The target was a protease inhibitor I42 family protein from a Bacteroidales bacterium.

Target sequence: MKKILFLGALFLMMVGCKSQKEMVSLDKQTNEVTLKKGQTVEIAFTTNASLGYWWTLANKDEITVVDSVDNRYERTAPEGMVGAASNRYWKFQAVKKGTETLHFVYARDKVEETTIKTRDVVVTVK

Starting binder, a nanobody numbered sequentially along its chain: QVQLQESGGGLVQPGGSLRLSCAASGRTSNILAMSWFRQAPGKEREFVATANWRNGRTFYADSVQGRFTVSRDNAKNTVYLQMNSLKPEDTAVYYCAIAREDPGGDLLAYWGQGTQVTVSS

Folding the sequences together gives this model.
Amino acid sequence: MKKILFLGALFLMMVGCKSQKEMVSLDKQTNEVTLKKGQTVEIAFTTNASLGYWWTLANKDEITVVDSVDNRYERTAPEGMVGAASNRYWKFQAVKKGTETLHFVYARDKVEETTIKTRDVVVTVK
Amino acid sequence: QVQLQESGGGLVQPGGSLRLSCAASGRTSNILAMSWFRQAPGKEREFVATANWRNGRTFYADSVQGRFTVSRDNAKNTVYLQMNSLKPEDTAVYYCAIAREDPGGDLLAYWGQGTQVTVSS
């Protein structure tokens, strides 16, 4: 795979050279993505609802390049186990060219004073 | 793995005061928040108050706003709940809880064993 170097210039770090035609998966640590219009991105979050905190998109009313289209939750521990994290997979669809930052906050009921963690994901739609 | 040790519960008359303490020990790096919850007999556990560990910002349930004050001692990994103007409706087991991020980025919750507060005339 020595020749992938410059052929990949147009991919520009889109989750490496993944071959996902319609969907890109972002892990919990990746905060940039480039999409073509019509593609989706699934963004993974760790979450733990036992204390009443939830991820929300704080700037959703300002976001124009993607729409939220799906959420799914996955328990990662046996039923009733206290303290274990869960996964949330939040799916967005690219609908308009441009570059915007999705500003996510982890807070109680969207109360800004309760925010304990933030995450910014830069989305470029070509 | 985090251990939470609560103290300060007891019996008090209406209008009285109590101060609860909760100390965290063990793997206490990256605490994000320390919180108080309570559970009255026959009721579900409910949120009482929280302190953001990094910036000290507090938030209270409506039922305790203005009567309870949460504070922290960051050097001791300890959160306090000062409860003033206590009412019979405040009778419950009070639980301390923490939100913590492990080195892998997972968001973890830990709970104490609880301390009984009884407000009785």

All structures and outcomes described here were computed predictions, and none was tested experimentally.

Once p.Ser35Leu was introduced in CDR1, the nanobody was predicted to bind neither more tightly nor more weakly. The serine had only grazed target Tyr53, whereas the leucine packed against it. However, hydrogen bonds from binder Thr50 to that tyrosine and from binder Ala109 to target Gly83 disappeared, perhaps cancelling the gain. The swap was not kept.

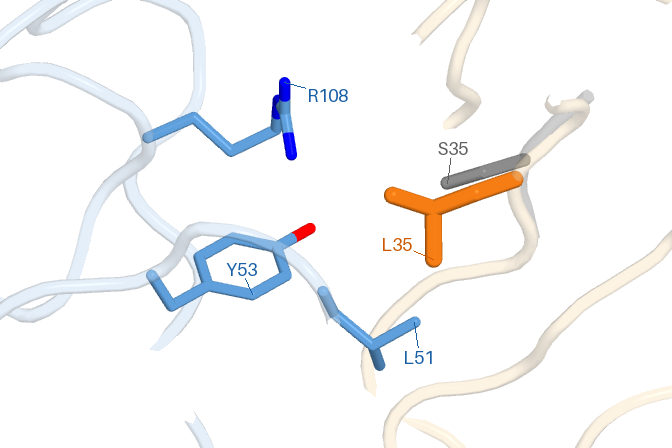
The p.Ser35Leu swap near target Leu51, Tyr53 and Arg108, with the old side chain in gray, the new one in orange and target residues in blue. Here and below, any dashes link polar atoms that lie close in one sampled model; only those that persist from model to model count as bonds in the text.

For p.Leu108Gln, in CDR3, the predicted affinity showed no real departure from the starting design. Both side chains merely brushed target Asn48, Gly83, Ala84 and Ala85, although neighbouring binder Leu107 gained packing on target Thr47. So peripheral a position apparently tolerated either polarity, and leucine stayed.

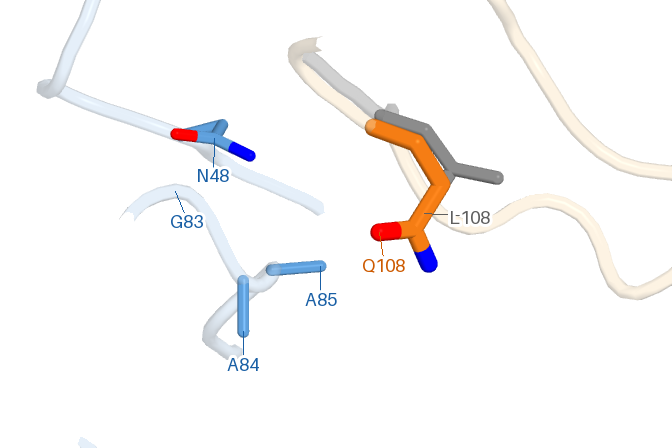
The p.Leu108Gln swap beside target Asn48, Gly83, Ala84 and Ala85.

The next step modified CDR3 through p.Ala109Ser, and the computed affinity rose. Alanine had packed on target Leu51 and made a backbone-to-backbone hydrogen bond with Gly83. Serine preserved both and added hydrogen bonds to target Asn48 and Ser50. Its hydroxyl probably helped by pairing with these polar groups for little extra bulk. This variant became the best design so far.

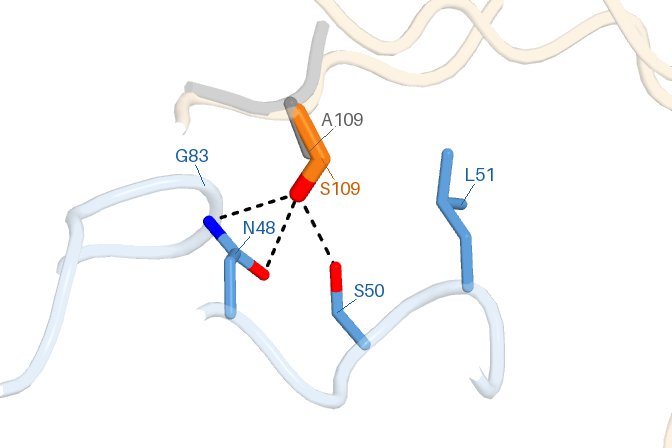
The p.Ala109Ser swap with target Asn48, Ser50, Leu51 and Gly83.

Carrying p.Leu107Phe in CDR3, the nanobody was expected to bind much as before. Both residues made backbone hydrogen bonds to target Thr46 and Asn48 and packed on Thr46 and Tyr106. The ring reached target Trp55 and Lys117 but gave up Thr47, so the site seemed to accommodate either hydrophobic residue. Leucine was retained.

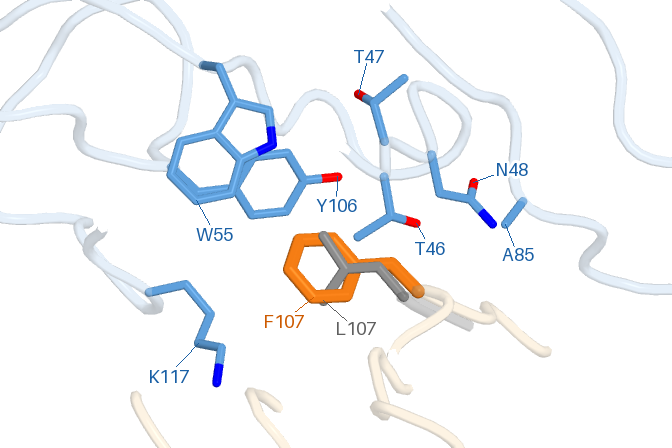
The p.Leu107Phe swap among target Thr46, Thr47, Asn48, Trp55, Tyr106 and Lys117.

With p.Leu32Trp/p.Ser109Leu introduced, the design became a far weaker binder in the prediction. No reliable placement on the target emerged, so the new contacts were unknown. Previously, CDR1 Leu32 had packed on target Ile116, and binder Ser109 had hydrogen-bonded to target Asn48 and Ser50. Tryptophan might have crowded the first site, while leucine lacked a hydroxyl for the second, but their effects could not be separated. Both were discarded.

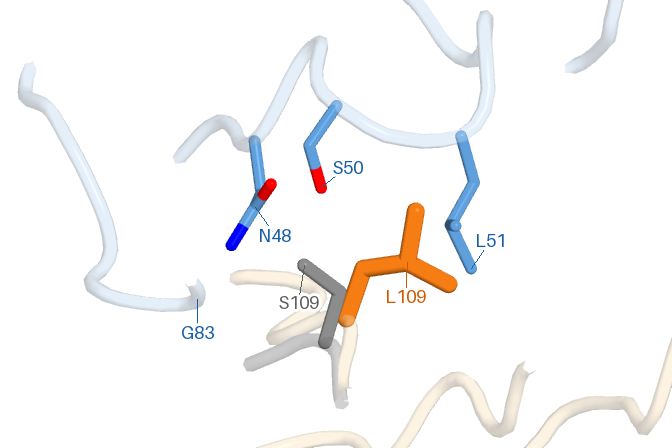
The p.Ser109Leu swap, with the variant superimposed on the earlier design's pose, near target Asn48, Ser50, Leu51 and Gly83.

The predicted affinity of p.Phe59Ile/p.Leu107Trp showed a steep decline from the best design so far. Here too the binding arrangement was uncertain. The swaps removed a CDR2 ring that had rested on target Val111 and Thr114, and placed a much larger side chain where leucine had fitted against target Thr46, Thr47 and Tyr106. Either could have contributed, and neither was kept.

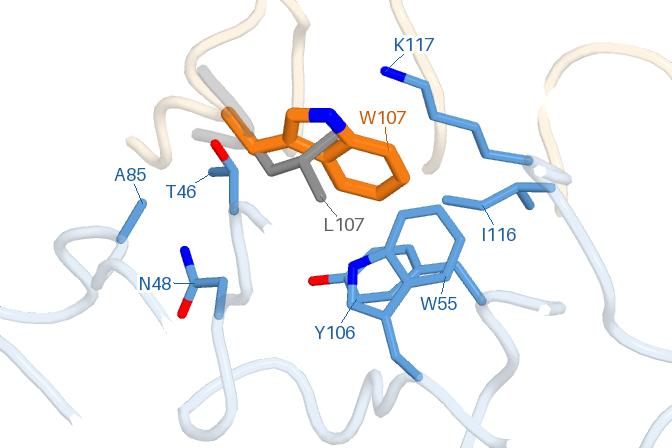
The p.Leu107Trp swap near target Thr46, Asn48, Trp55, Tyr106 and Lys117.

When the nanobody was modified through p.Phe59Ile alone, its modelled affinity fell. Isoleucine still packed on target Thr114 but no longer on Val111, suggesting that the broad ring was better able to span both. Phenylalanine stayed. Because the paired swaps had fared worse still, tryptophan at binder position 107 had probably added a penalty of its own.

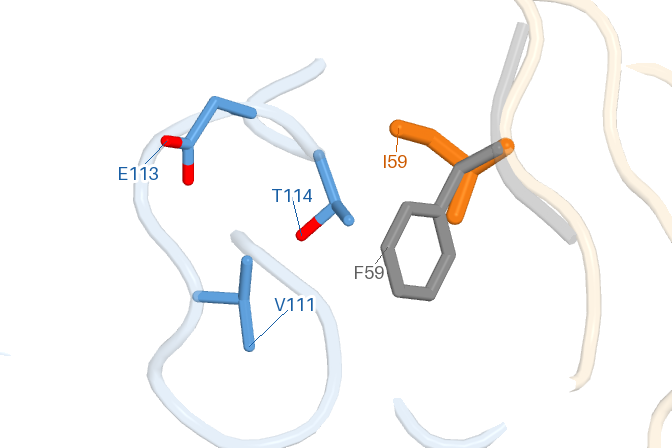
The p.Phe59Ile swap facing target Val111, Glu113 and Thr114.

Bearing p.Gly104Ala in CDR3, the design was predicted to bind about as readily as before. Glycine had made no persistent contact, and alanine only skimmed target Gln29. Binder Phe59 picked up packing on target Glu113, without evident benefit, and the swap was set aside.

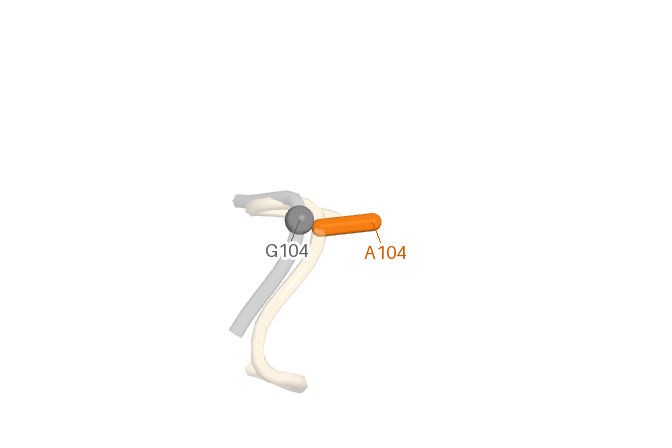
The p.Gly104Ala swap, with no target residue near enough to be drawn.

Once p.Ala99Leu was introduced in CDR3, the nanobody became a tighter predicted binder. Alanine had scarcely reached target Leu51 and Ile116, whereas leucine packed on Asn48. Elsewhere, binder Ala33 gained packing on target Tyr53, binder Asn52 packed on Ile116, and binder Arg57 hydrogen-bonded to the backbone of Glu112. Packing of binder Phe59 on Val111 and of Ser109 on Leu51 was lost. The longer side chain plausibly filled spare room and settled the neighbouring loops, and this variant became the best design so far.

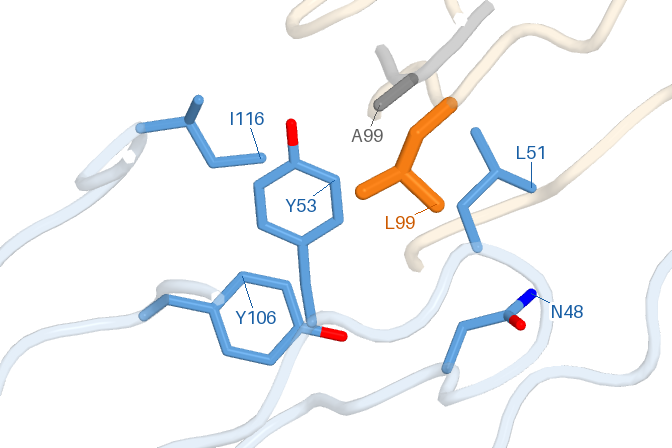
The p.Ala99Leu swap among target Asn48, Leu51, Tyr53, Tyr106 and Ile116.

For p.Leu108Ile, the computed affinity was essentially unchanged. Isoleucine lightly touched target Asn48, Gly83 and Ala85, as leucine had, and also Val82. Binder Phe59 regained target Val111 but lost Lys110, and binder Arg57 lost its bond to Glu112. Position 108 again appeared permissive, and leucine remained.

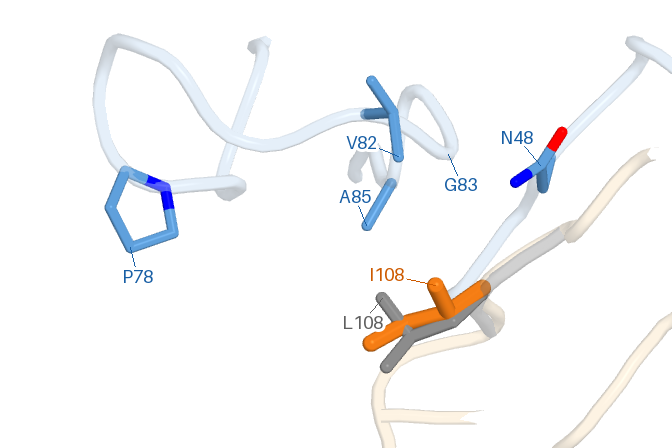
The p.Leu108Ile swap beside target Asn48, Pro78, Val82, Gly83 and Ala85.

A further step modified the nanobody through p.Leu99Val, and its expected affinity dropped. Valine no longer packed on target Asn48 and only grazed Leu51, Tyr53 and Ile116. The contacts of binder Ala33 with Tyr53 and of binder Asn52 with Ile116, both gained with leucine, vanished too. Since alanine and valine each fell short, reach seemed to matter beyond hydrophobicity alone. Leucine was kept.

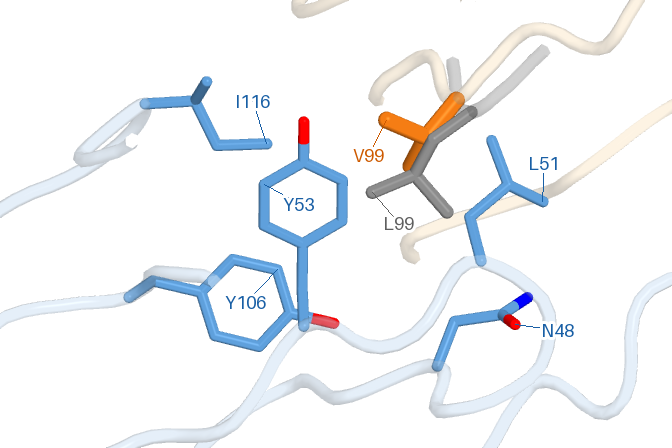
The p.Leu99Val swap among target Asn48, Leu51, Tyr53, Tyr106 and Ile116.

With p.Tyr110Trp in CDR3, the design was modelled as binding much like its parent. Tyrosine had made only glancing contact with target Val82, and tryptophan found no stable partner, while binder Ala33 lost packing on target Ile116. A larger ring seemed to offer nothing at this margin and was not adopted.

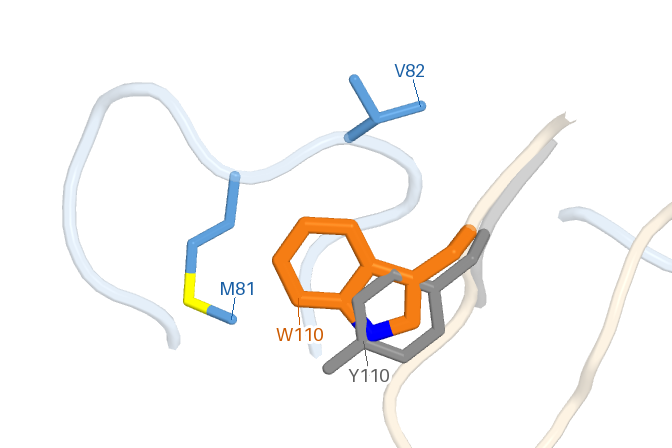
The p.Tyr110Trp swap near target Met81 and Val82.

Once p.Leu107Phe/p.Ser109Asp was introduced, the nanobody was predicted to bind more tightly. Like leucine, phenylalanine packed on target Thr46, Thr47, Tyr106 and Lys117, and it kept the backbone bond to Asn48, though not that to Thr46. Aspartate maintained the hydrogen bonds to target Asn48 and Ser50 and also packed against both, as might suit a compact carboxylate facing polar donors. The bond to target Gly83 was lost, as was the packing of binder Asp106 on target Ala85. The earlier neutrality of phenylalanine hinted that aspartate mattered, but that comparison preceded Leu99, so the gain could be assigned only to the pair. Both were carried forward.

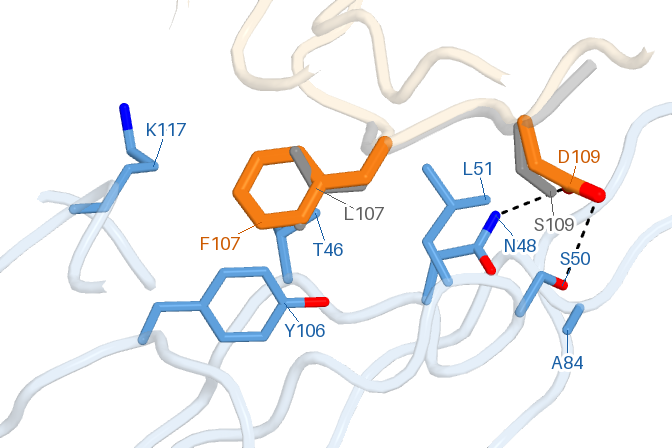
The p.Leu107Phe/p.Ser109Asp swaps with target Thr46, Asn48, Ser50, Leu51, Tyr106 and Lys117.

For p.Phe59Met/p.Phe107Pro, the modelled affinity declined sharply from the best design so far. Methionine kept target Thr114 and reached Arg108 but abandoned Val111 and Glu113. Proline retained most of the packing at its position and added Asn48, yet lost target Lys117. Binder Gly105 lost its backbone bond to target Thr46, which binder Asp106 now engaged, and binder Ala33 lost Ile116. Reduced aromatic coverage or a loop constrained by proline might have been responsible, although the contacts did not fully explain so large a fall. Both swaps were dropped.

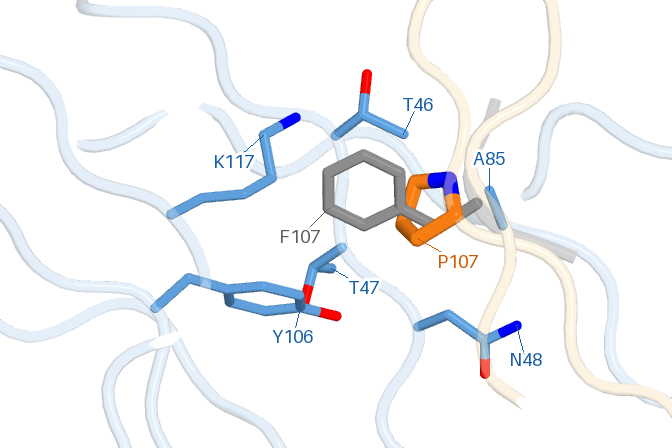
The p.Phe107Pro swap among target Thr46, Thr47, Asn48, Tyr106 and Lys117.

When CDR2 was modified through p.Thr50Phe, the predicted affinity fell. Threonine had hydrogen-bonded to target Tyr53, whereas phenylalanine packed on Tyr53, Thr114 and Ile116. Binder Leu99 and Asp109 also gained packing, but binder Ala33 lost Tyr53 and binder Asn52 lost Ile116. The added hydrophobic contact apparently did not repay the missing hydrogen bond and the disturbed neighbours, so threonine stayed.

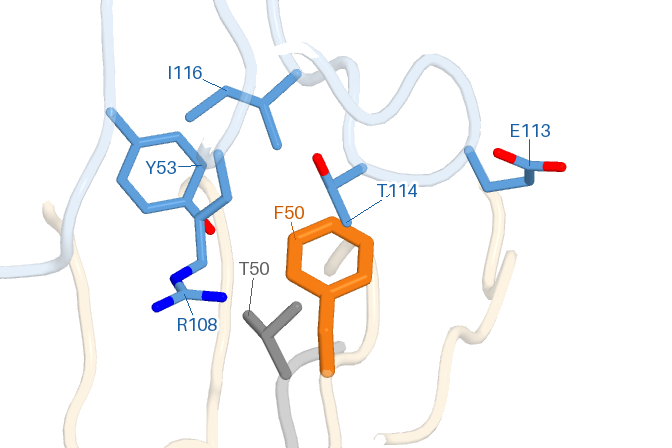
The p.Thr50Phe swap with target Tyr53, Arg108, Glu113, Thr114 and Ile116.

The best design overall thus carried p.Ala99Leu/p.Leu107Phe/p.Ala109Asp, all in CDR3. It was predicted to bind far better than the starting nanobody, with a confidently modelled interface.

Final sequence: QVQLQESGGGLVQPGGSLRLSCAASGRTSNILAMSWFRQAPGKEREFVATANWRNGRTFYADSVQGRFTVSRDNAKNTVYLQMNSLKPEDTAVYYCAILREDPGGDFLDYWGQGTQVTVSS

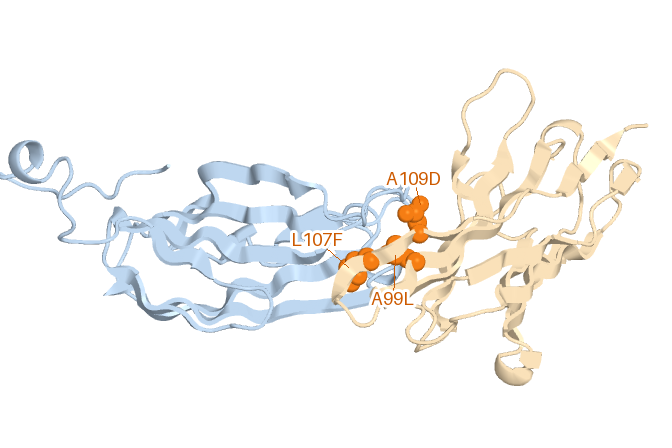
The whole final complex, with the target in pale blue, the binder in pale orange and the side chains that differ from the start as orange spheres.

Taken together, the predictions favored a CDR3 fitted closely around target Asn48. This meant leucine at binder position 99, a compact polar residue at 109 that hydrogen-bonded to Asn48 and Ser50, and leucine or phenylalanine at 107 against target Thr46, Thr47 and Tyr106. The best combination paired Phe107 with Asp109. In CDR2, they favored the ring of Phe59 over target Val111 and Thr114, and the small, polar Thr50 beside target Tyr53. The modelled interface also included contacts never varied directly, notably binder Phe37 and Trp111 on target Leu51, binder Phe47 on target Arg108, and a salt bridge from binder Glu101 to target Lys117.

The predictions disfavored shortening binder residue 99, losing the ring at 59 or adding one at 50. Tryptophan at 32 or 107, proline at 107 and leucine at 109 were suspect, although each appeared only alongside another swap. The swaps tried at binder positions 35, 104, 108 and 110 offered no predicted advantage.